# Tuning a minibinder against a bacterial EVE domain-containing protein

Target, an EVE domain-containing protein: MNYWLMKSEPDVFGIEHLKKMPKKTEHWDGVRNYQARNMMRDDMKKGDMVFFYHSNCKEPGIVGLMEVVREGYPDHTAFNPEEKYYDPKSDPDNPRWIMVDIRYKRMTKRLISLQELKEYKSLEDCPLVRKGNRLSIMPFTKKQWDFILGREDKKPA

Starting minibinder, 64 residues: MSKALQLVLLFIKYKRDDTDIRNEMVRDGDGNEKTLKRLDRGIAFSKKMIKHHFKRYLRELAAQ

Predicted structure:
């Protein structure tokens, strides 16, 4: 079992939107970064756990948990000119863009903000808190995952 | 097995999975128009990919 974090802008698609989806499940489409695509294609497995992270908002941070319920498969929105993330170079013989399906699990008991996460020494090796990190999808170790979850019952450091 | 045929079988699986999800939502009354429409777009894409890769597979066989 692997552990992940995936970023989404709450005004575009936040955790409350996911919670309201049928079967609380949605395609995580529109990923157009090769590093993120490779993780989704090669490393994400059904049953993997994911932090839902709100980005580009007033108070960015972890707001909930979701599960990978369908492993990487071609992102059909890349082939449709009417879609926001259409890629006119898409090749049916070699689909380059990948999506996974994720299912809502629960909200965290409180927002675990980026500001708070930066204060923890045990997370210093975590990609999320490194300066200059621009990844929207990133792996966590089990130790990092458990540490972060343990914070939801406690006051910020 | 050829890559084209592997992709045919894979998109058959994707189409079936999406169809099963769609049928479950309709049966349970859990789907809304937007969600069913998005599933239908995915199903249509899988149908298109099945047709594309099966034609590719047949061309590969004819070239042997």
């Amino acid at each position: 079992m692997n552990y992940w974090l995936m970023k989404s802008e709450p005004d575009v698609f936040g955790i409350e939107h996911l919670k309201k989806m049928p079967k609380k499940t949605e395609h995580w489409d529109g990923v157009r970064n090769y590093q993120a695509r490779n993780m989704m294609r090669d490393d994400m497995k059904k049953g993997d756990m994911v932090f839902f992270y709100h980005s580009n908002c007033k108070e960015p941070g972890i707001v909930g948990l979701m599960e990978v319920v369908r492993e990487g498969y071609p992102d059909h929105t890349a082939f449709n000119p009417e879609e926001k993330y259409y890629d006119p170079k898409s090749d049916p013989d070699n689909p380059r863009w990948i999506m996974v399906d994720i299912r809502y699990k629960r909200m965290t008991k409180r927002l675990i903000s980026l500001q708070e996460l930066k204060e923890y020494k045990s997370l210093e090796d975590c990609p999320l808190v490194r300066k200059g990190n621009r990844l929207s999808i990133m792996p966590f170790t089990k130790k990092q995952w458990d540490f972060i979850l343990g914070r939801e019952d406690k006051k910020p450091a | 097995m050829s890559k084209a045929l592997q992709l045919v079988l894979l998109f058959i699986k994707y189409k079936r999975d999406d169809t099963d999800i769609r049928n479950e939502m309709v049966r349970d009354g859990d789907g809304n128009e937007k969600t069913l429409k998005r599933l239908d777009r995915g199903i249509a894409f899988s149908k298109k990919m099945i047709k594309h890769h099966f034609k590719r597979y047949l061309r590969e066989l004819a070239a042997q």

The site consisted largely of target loops. The binder's first helix ran from target Arg70, Tyr73 and Pro74 to Pro22 and Lys23, which the binder's connecting loop also touched. Its second helix extended from target Pro22 past Glu26, His76 and Phe79 to Pro92 and Asp93. All structures and binding changes described here were computed, not measured in a laboratory.

## Step 1: Phe45Ser

Phe45Ser was predicted to impair binding. On helix 2, the phenylalanine had rested against target His76 and Phe79. Serine is probably too small and polar to cover those rings, and the variant could not be placed reliably.

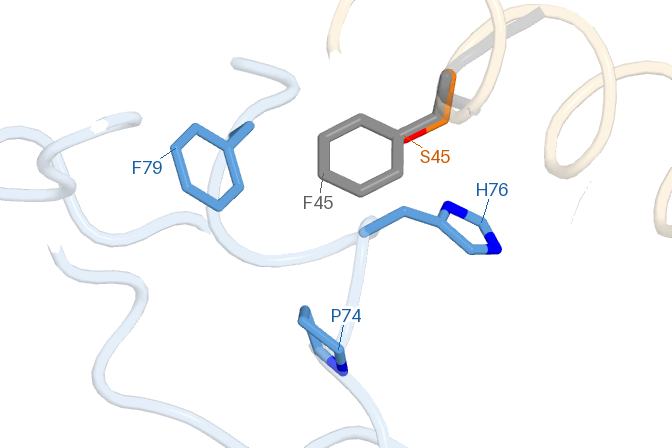
Phe45Ser overlaid on the earlier pose, with the old side chain gray, the new one orange, and target Pro74, His76 and Phe79 blue. Dashes in these pictures mark polar contacts in a single prediction; only those that persist from model to model count as bonds in the text.

## Step 2: Phe45Trp

Predicted affinity after Phe45Trp stood below that of the working design, still the starting sequence. Tryptophan is aromatic but bulkier, and it gave no dependable pose. Target His76 and Phe79 seemed to need a particular shape as well as a ring.

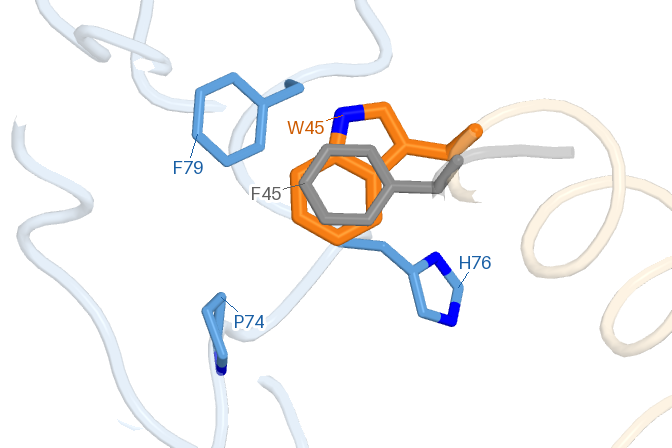
Phe45Trp beside target Pro74, His76 and Phe79.

## Step 3: Met25Ile

On helix 1, Met25Ile greatly strengthened predicted binding and entered the working design. Both side chains lay against target Pro22, so the contacts alone did not explain the gain. The branched, less flexible isoleucine may have fitted the proline ring more snugly.

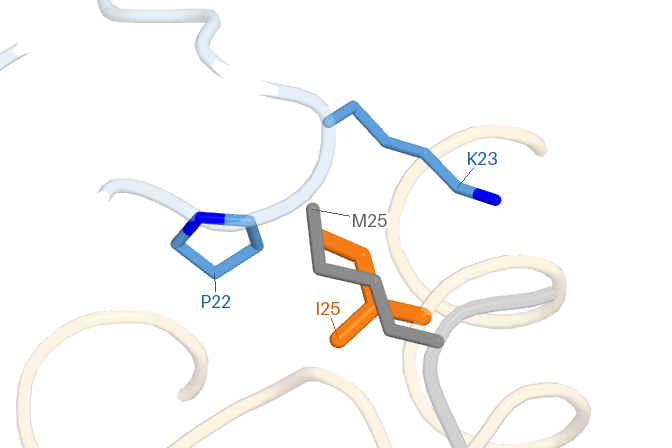
Met25Ile with target Pro22 and Lys23.

## Step 4: Asp18Pro

A mid-helix mutation, Asp18Pro, was expected to make a far worse binder. It removed a salt bridge to target Arg70 and left the pose uncertain. Proline lacks the backbone amide hydrogen that helices rely on, so it may also have distorted helix 1.

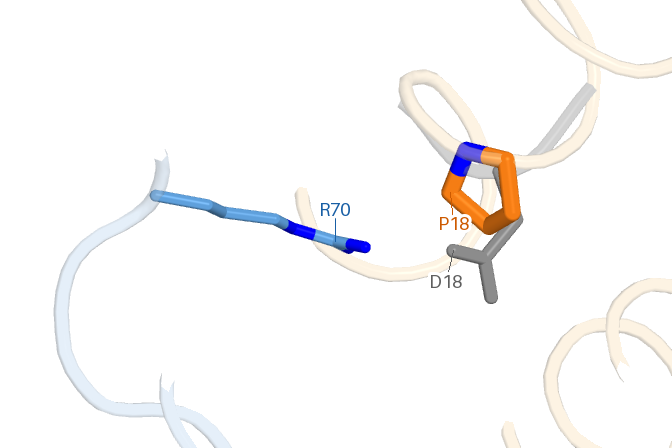
Asp18Pro overlaid on the earlier pose, near target Arg70.

## Step 5: Tyr14Arg/Phe45Met

Tyr14Arg/Phe45Met was predicted to impair binding severely. Binder Tyr14 had made a backbone hydrogen bond to target Arg70 and leaned on Tyr73 and Pro74, while binder Phe45 covered target His76 and Phe79. With both rings gone, no reliable complex emerged, and the two effects could not be separated.

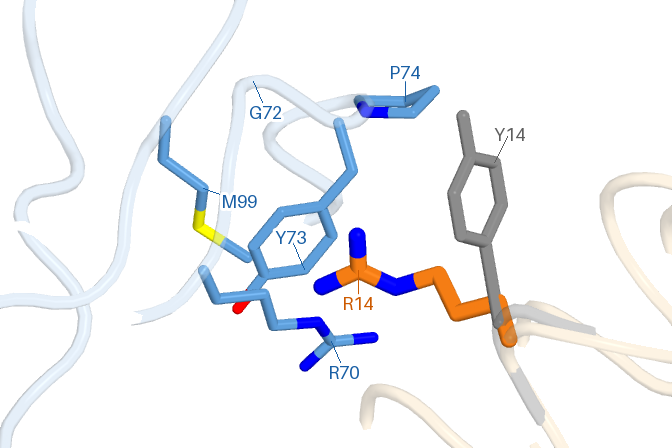
Tyr14Arg overlaid on the earlier pose, near target Arg70, Tyr73 and Pro74.

## Step 6: His53Ser

Modelled affinity after His53Ser fell below that of the working design. This helix 2 histidine had hydrogen-bonded to the backbone of target Pro92 and touched Asp93. Serine, probably too short to reach, held no consistent contact. New packing by binder Leu7 and His52 against target Asp93 did not compensate.

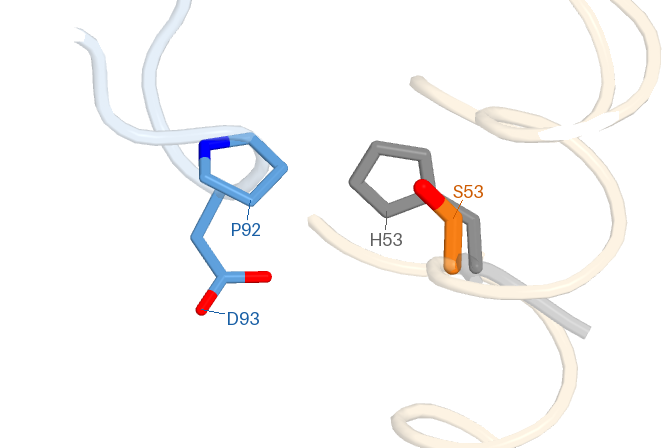
His53Ser with target Pro92 and Asp93.

## Step 7: Phe45Gln

On helix 2, Phe45Gln sharply weakened predicted binding. A polar amide replaced the ring facing target His76 and Phe79, and the binder's placement became uncertain. Together with serine and tryptophan, this suggested that both phenylalanine's size and its flat, nonpolar face mattered.

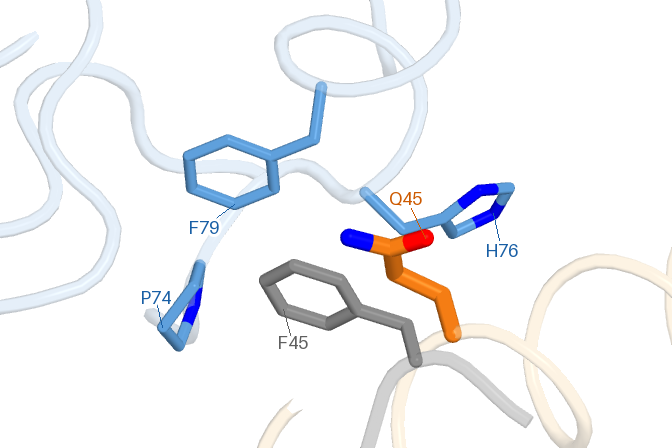
Phe45Gln near target Pro74, His76 and Phe79.

## Step 8: Phe11Arg

A helix 1 mutation, Phe11Arg, gave a much worse binder in the prediction. Phenylalanine had lain against target Pro74, a common pairing of aromatic and proline rings. Charged, flexible arginine probably suited that surface poorly, and no convincing pose was found.

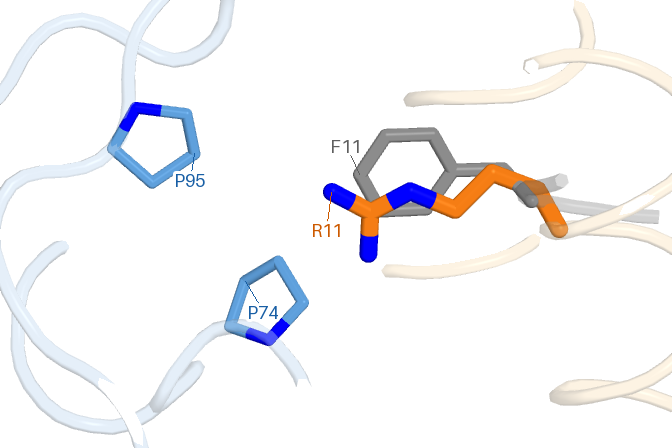
Phe11Arg with target Pro74 and Pro95.

## Step 9: Phe11Trp

Phe11Trp was computed to impair binding greatly. Tryptophan kept the contact with target Pro74, but binder His52 shifted its packing from target Pro92 to Asp93. The larger ring may have changed how the helices sat on the target.

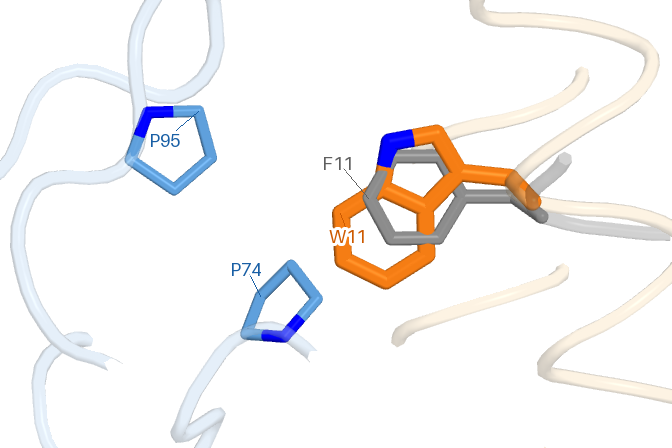
Phe11Trp beside target Pro74 and Pro95.

## Step 10: Asp18Leu/Arg41Val

Predicted affinity after Asp18Leu/Arg41Val stood far below that of the working design. Nonpolar side chains eliminated two salt bridges, from binder Asp18 to target Arg70 and from binder Arg41 to target Glu83. The variant could not be positioned with confidence, and either mutation or both could have been responsible.

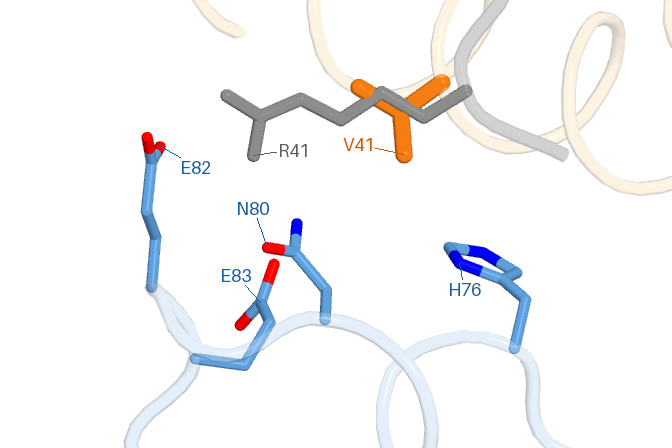
Arg41Val near target His76, Asn80, Glu82 and Glu83.

## Step 11: Tyr14Arg/Glu24Asp

On helix 1, Tyr14Arg/Glu24Asp greatly weakened modelled binding and left no trustworthy pose. Arginine replaced the ring against target Tyr73 and Pro74 and brought positive charge near target Arg70. Aspartate shortened a side chain that had touched target Lys23 and formed a salt bridge with it. Repulsion at binder position 14 was plausible, but Tyr14Arg was never tested alone.

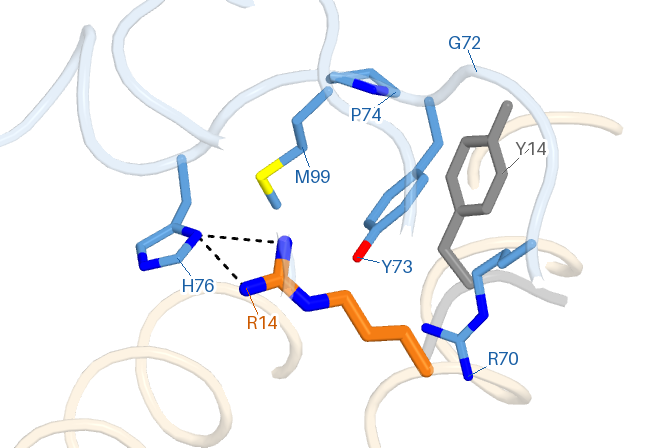
Tyr14Arg among target Arg70, Tyr73, Pro74 and His76.

## Step 12: Thr35Ile

Early in helix 2, Thr35Ile was expected to make a far worse binder. Threonine had touched target Pro22, and isoleucine reached both Pro22 and Met21. Nothing in these contacts accounted for the loss.

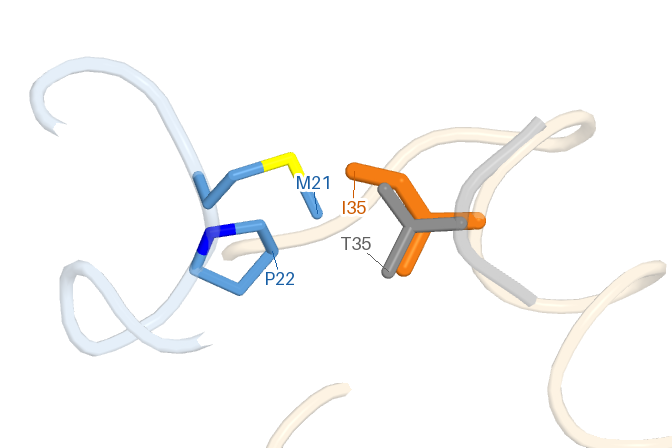
Thr35Ile with target Met21 and Pro22.

## Step 13: Gly42His

Gly42His was predicted to impair binding badly. On helix 2, glycine had only grazed target His76, whereas histidine pressed against Tyr73, His76 and Met99. Meanwhile, binder Tyr14 and Asp30 lost their packing against target Pro74 and Pro22, respectively, and binder Asp28 lost its salt bridge to target Lys23. The added bulk may have wedged the partners apart.

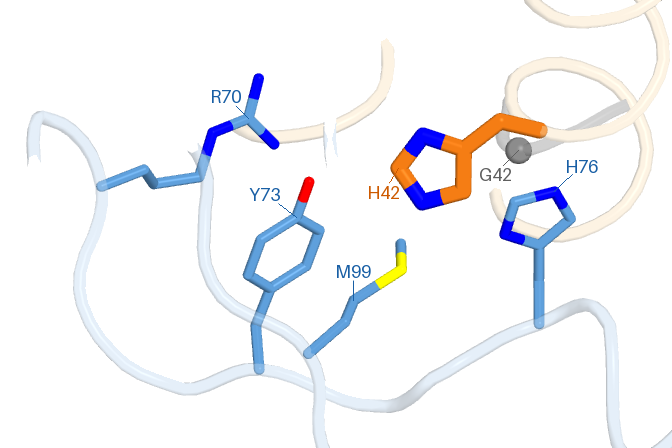
Gly42His among target Arg70, Tyr73, His76 and Met99.

## Step 14: Ile21Phe/Gly31Ala

Computed affinity after Ile21Phe/Gly31Ala rose above that of the working design, and both mutations were kept. On helix 1, isoleucine had scarcely reached target Arg70 and Asp101, while phenylalanine settled against target Lys23 and Thr25. In the binder's loop, alanine only brushed target Pro22, as glycine had. Binder Asp28 and Asp30 also gained packing against target Lys23. Broader coverage or a stiffer loop could have helped, but neither mutation was tested separately.

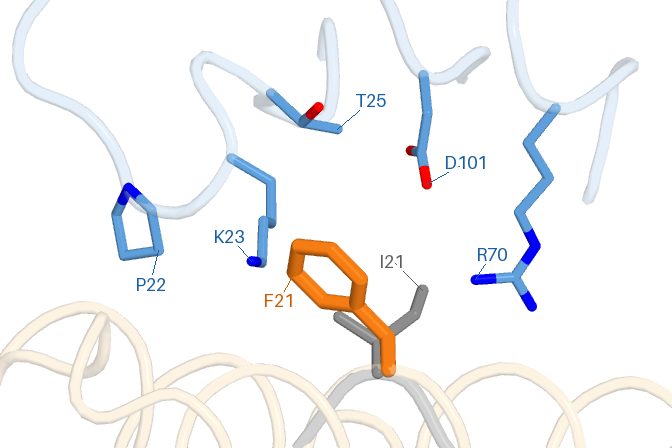
Ile21Phe with target Pro22, Lys23, Thr25, Arg70 and Asp101.

## Step 15: Tyr14Val

On helix 1, Tyr14Val strengthened predicted binding and was carried forward. Valine retained the backbone hydrogen bond to target Arg70 and the contact with Tyr73, but gave up Pro74. Binder Leu10 now met target Pro74 and binder Phe11 reached target Pro95, although binder His52 lost its packing against target Pro92. The smaller side chain may have let its neighbours settle closer.

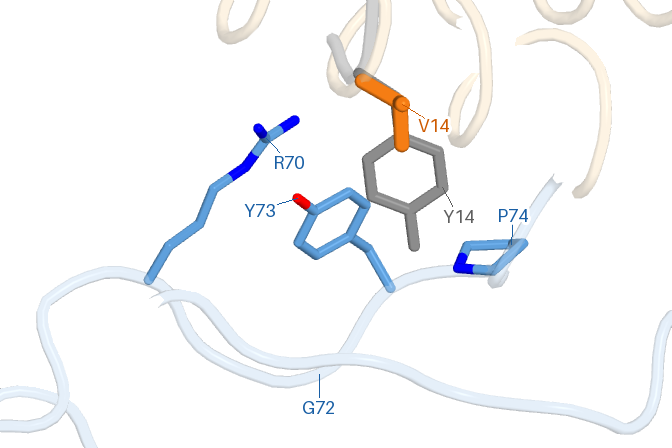
Tyr14Val beside target Arg70, Gly72, Tyr73 and Pro74.

## Step 16: Asp17Glu

A conservative helix 1 mutation, Asp17Glu, was predicted to be roughly neutral and was not kept. Aspartate had hardly reached target Arg70, while the longer glutamate formed a salt bridge with it. Because binder Asp18 already paired with that arginine, a second acid may have added little.

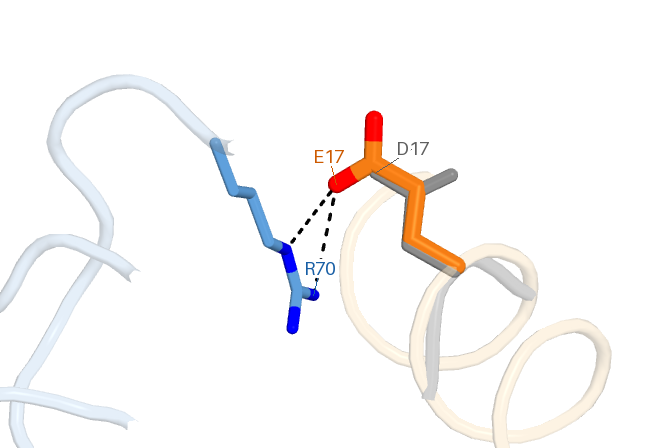
Asp17Glu near target Arg70.

## Step 17: His52Asn

His52Asn was predicted to impair binding. The helix 2 histidine had hydrogen-bonded to target Asp93, but asparagine made no lasting contact, perhaps for lack of reach. Binder Arg56 also lost its packing against that aspartate.

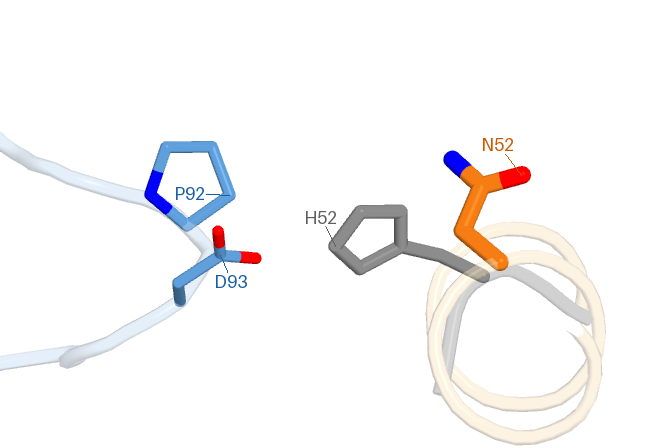
His52Asn with target Pro92 and Asp93.

## The final design

The best design carried Tyr14Val/Ile21Phe/Met25Ile/Gly31Ala. Its predicted binding was far better than that of the starting sequence, and its interface was modelled with confidence.

Final sequence: MSKALQLVLLFIKVKRDDTDFRNEIVRDGDANEKTLKRLDRGIAFSKKMIKHHFKRYLRELAAQ

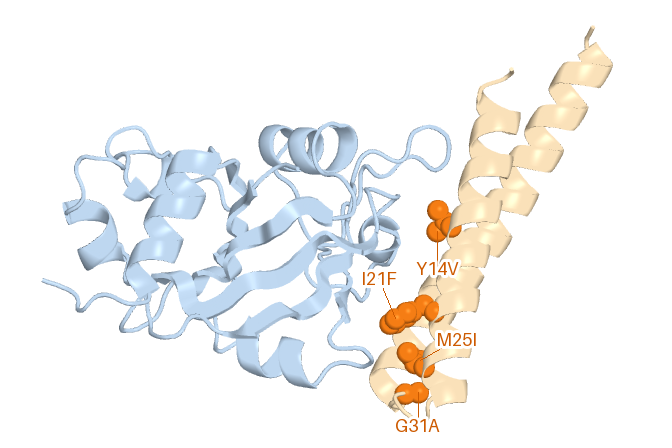
The whole final complex, with the target pale blue, the binder pale orange, and side chains that differ from the start as orange spheres.

## What this target wants from a binder

The predictions favor closely fitted nonpolar side chains over the target's prolines and aromatic rings. On helix 1, these are Leu10 and Phe11 at target Pro74, a compact Val14 at target Tyr73, and a branched Ile25 at target Pro22 and Lys23. Binder Phe21, against target Lys23 and Thr25, is favored in combination with binder Ala31. On helix 2, Phe45 suits target His76 and Phe79 better than any replacement tried.

Around these, the favored design pairs charges: binder Asp18 and Asp28 with target Arg70 and Lys23, and binder Arg38, Arg41 and Arg56 with target Glu26, Glu83 and Asp93. Binder His52 and His53 supply hydrogen bonds to target Asp93 and the Pro92 backbone.

In the binder, the predictions argue against shortening those histidines, and against tryptophan at 11 or 45, arginine at 11, proline at 18, isoleucine at 35 and histidine in place of Gly42. They favor the fit of the whole interface over extra contacts at any one position.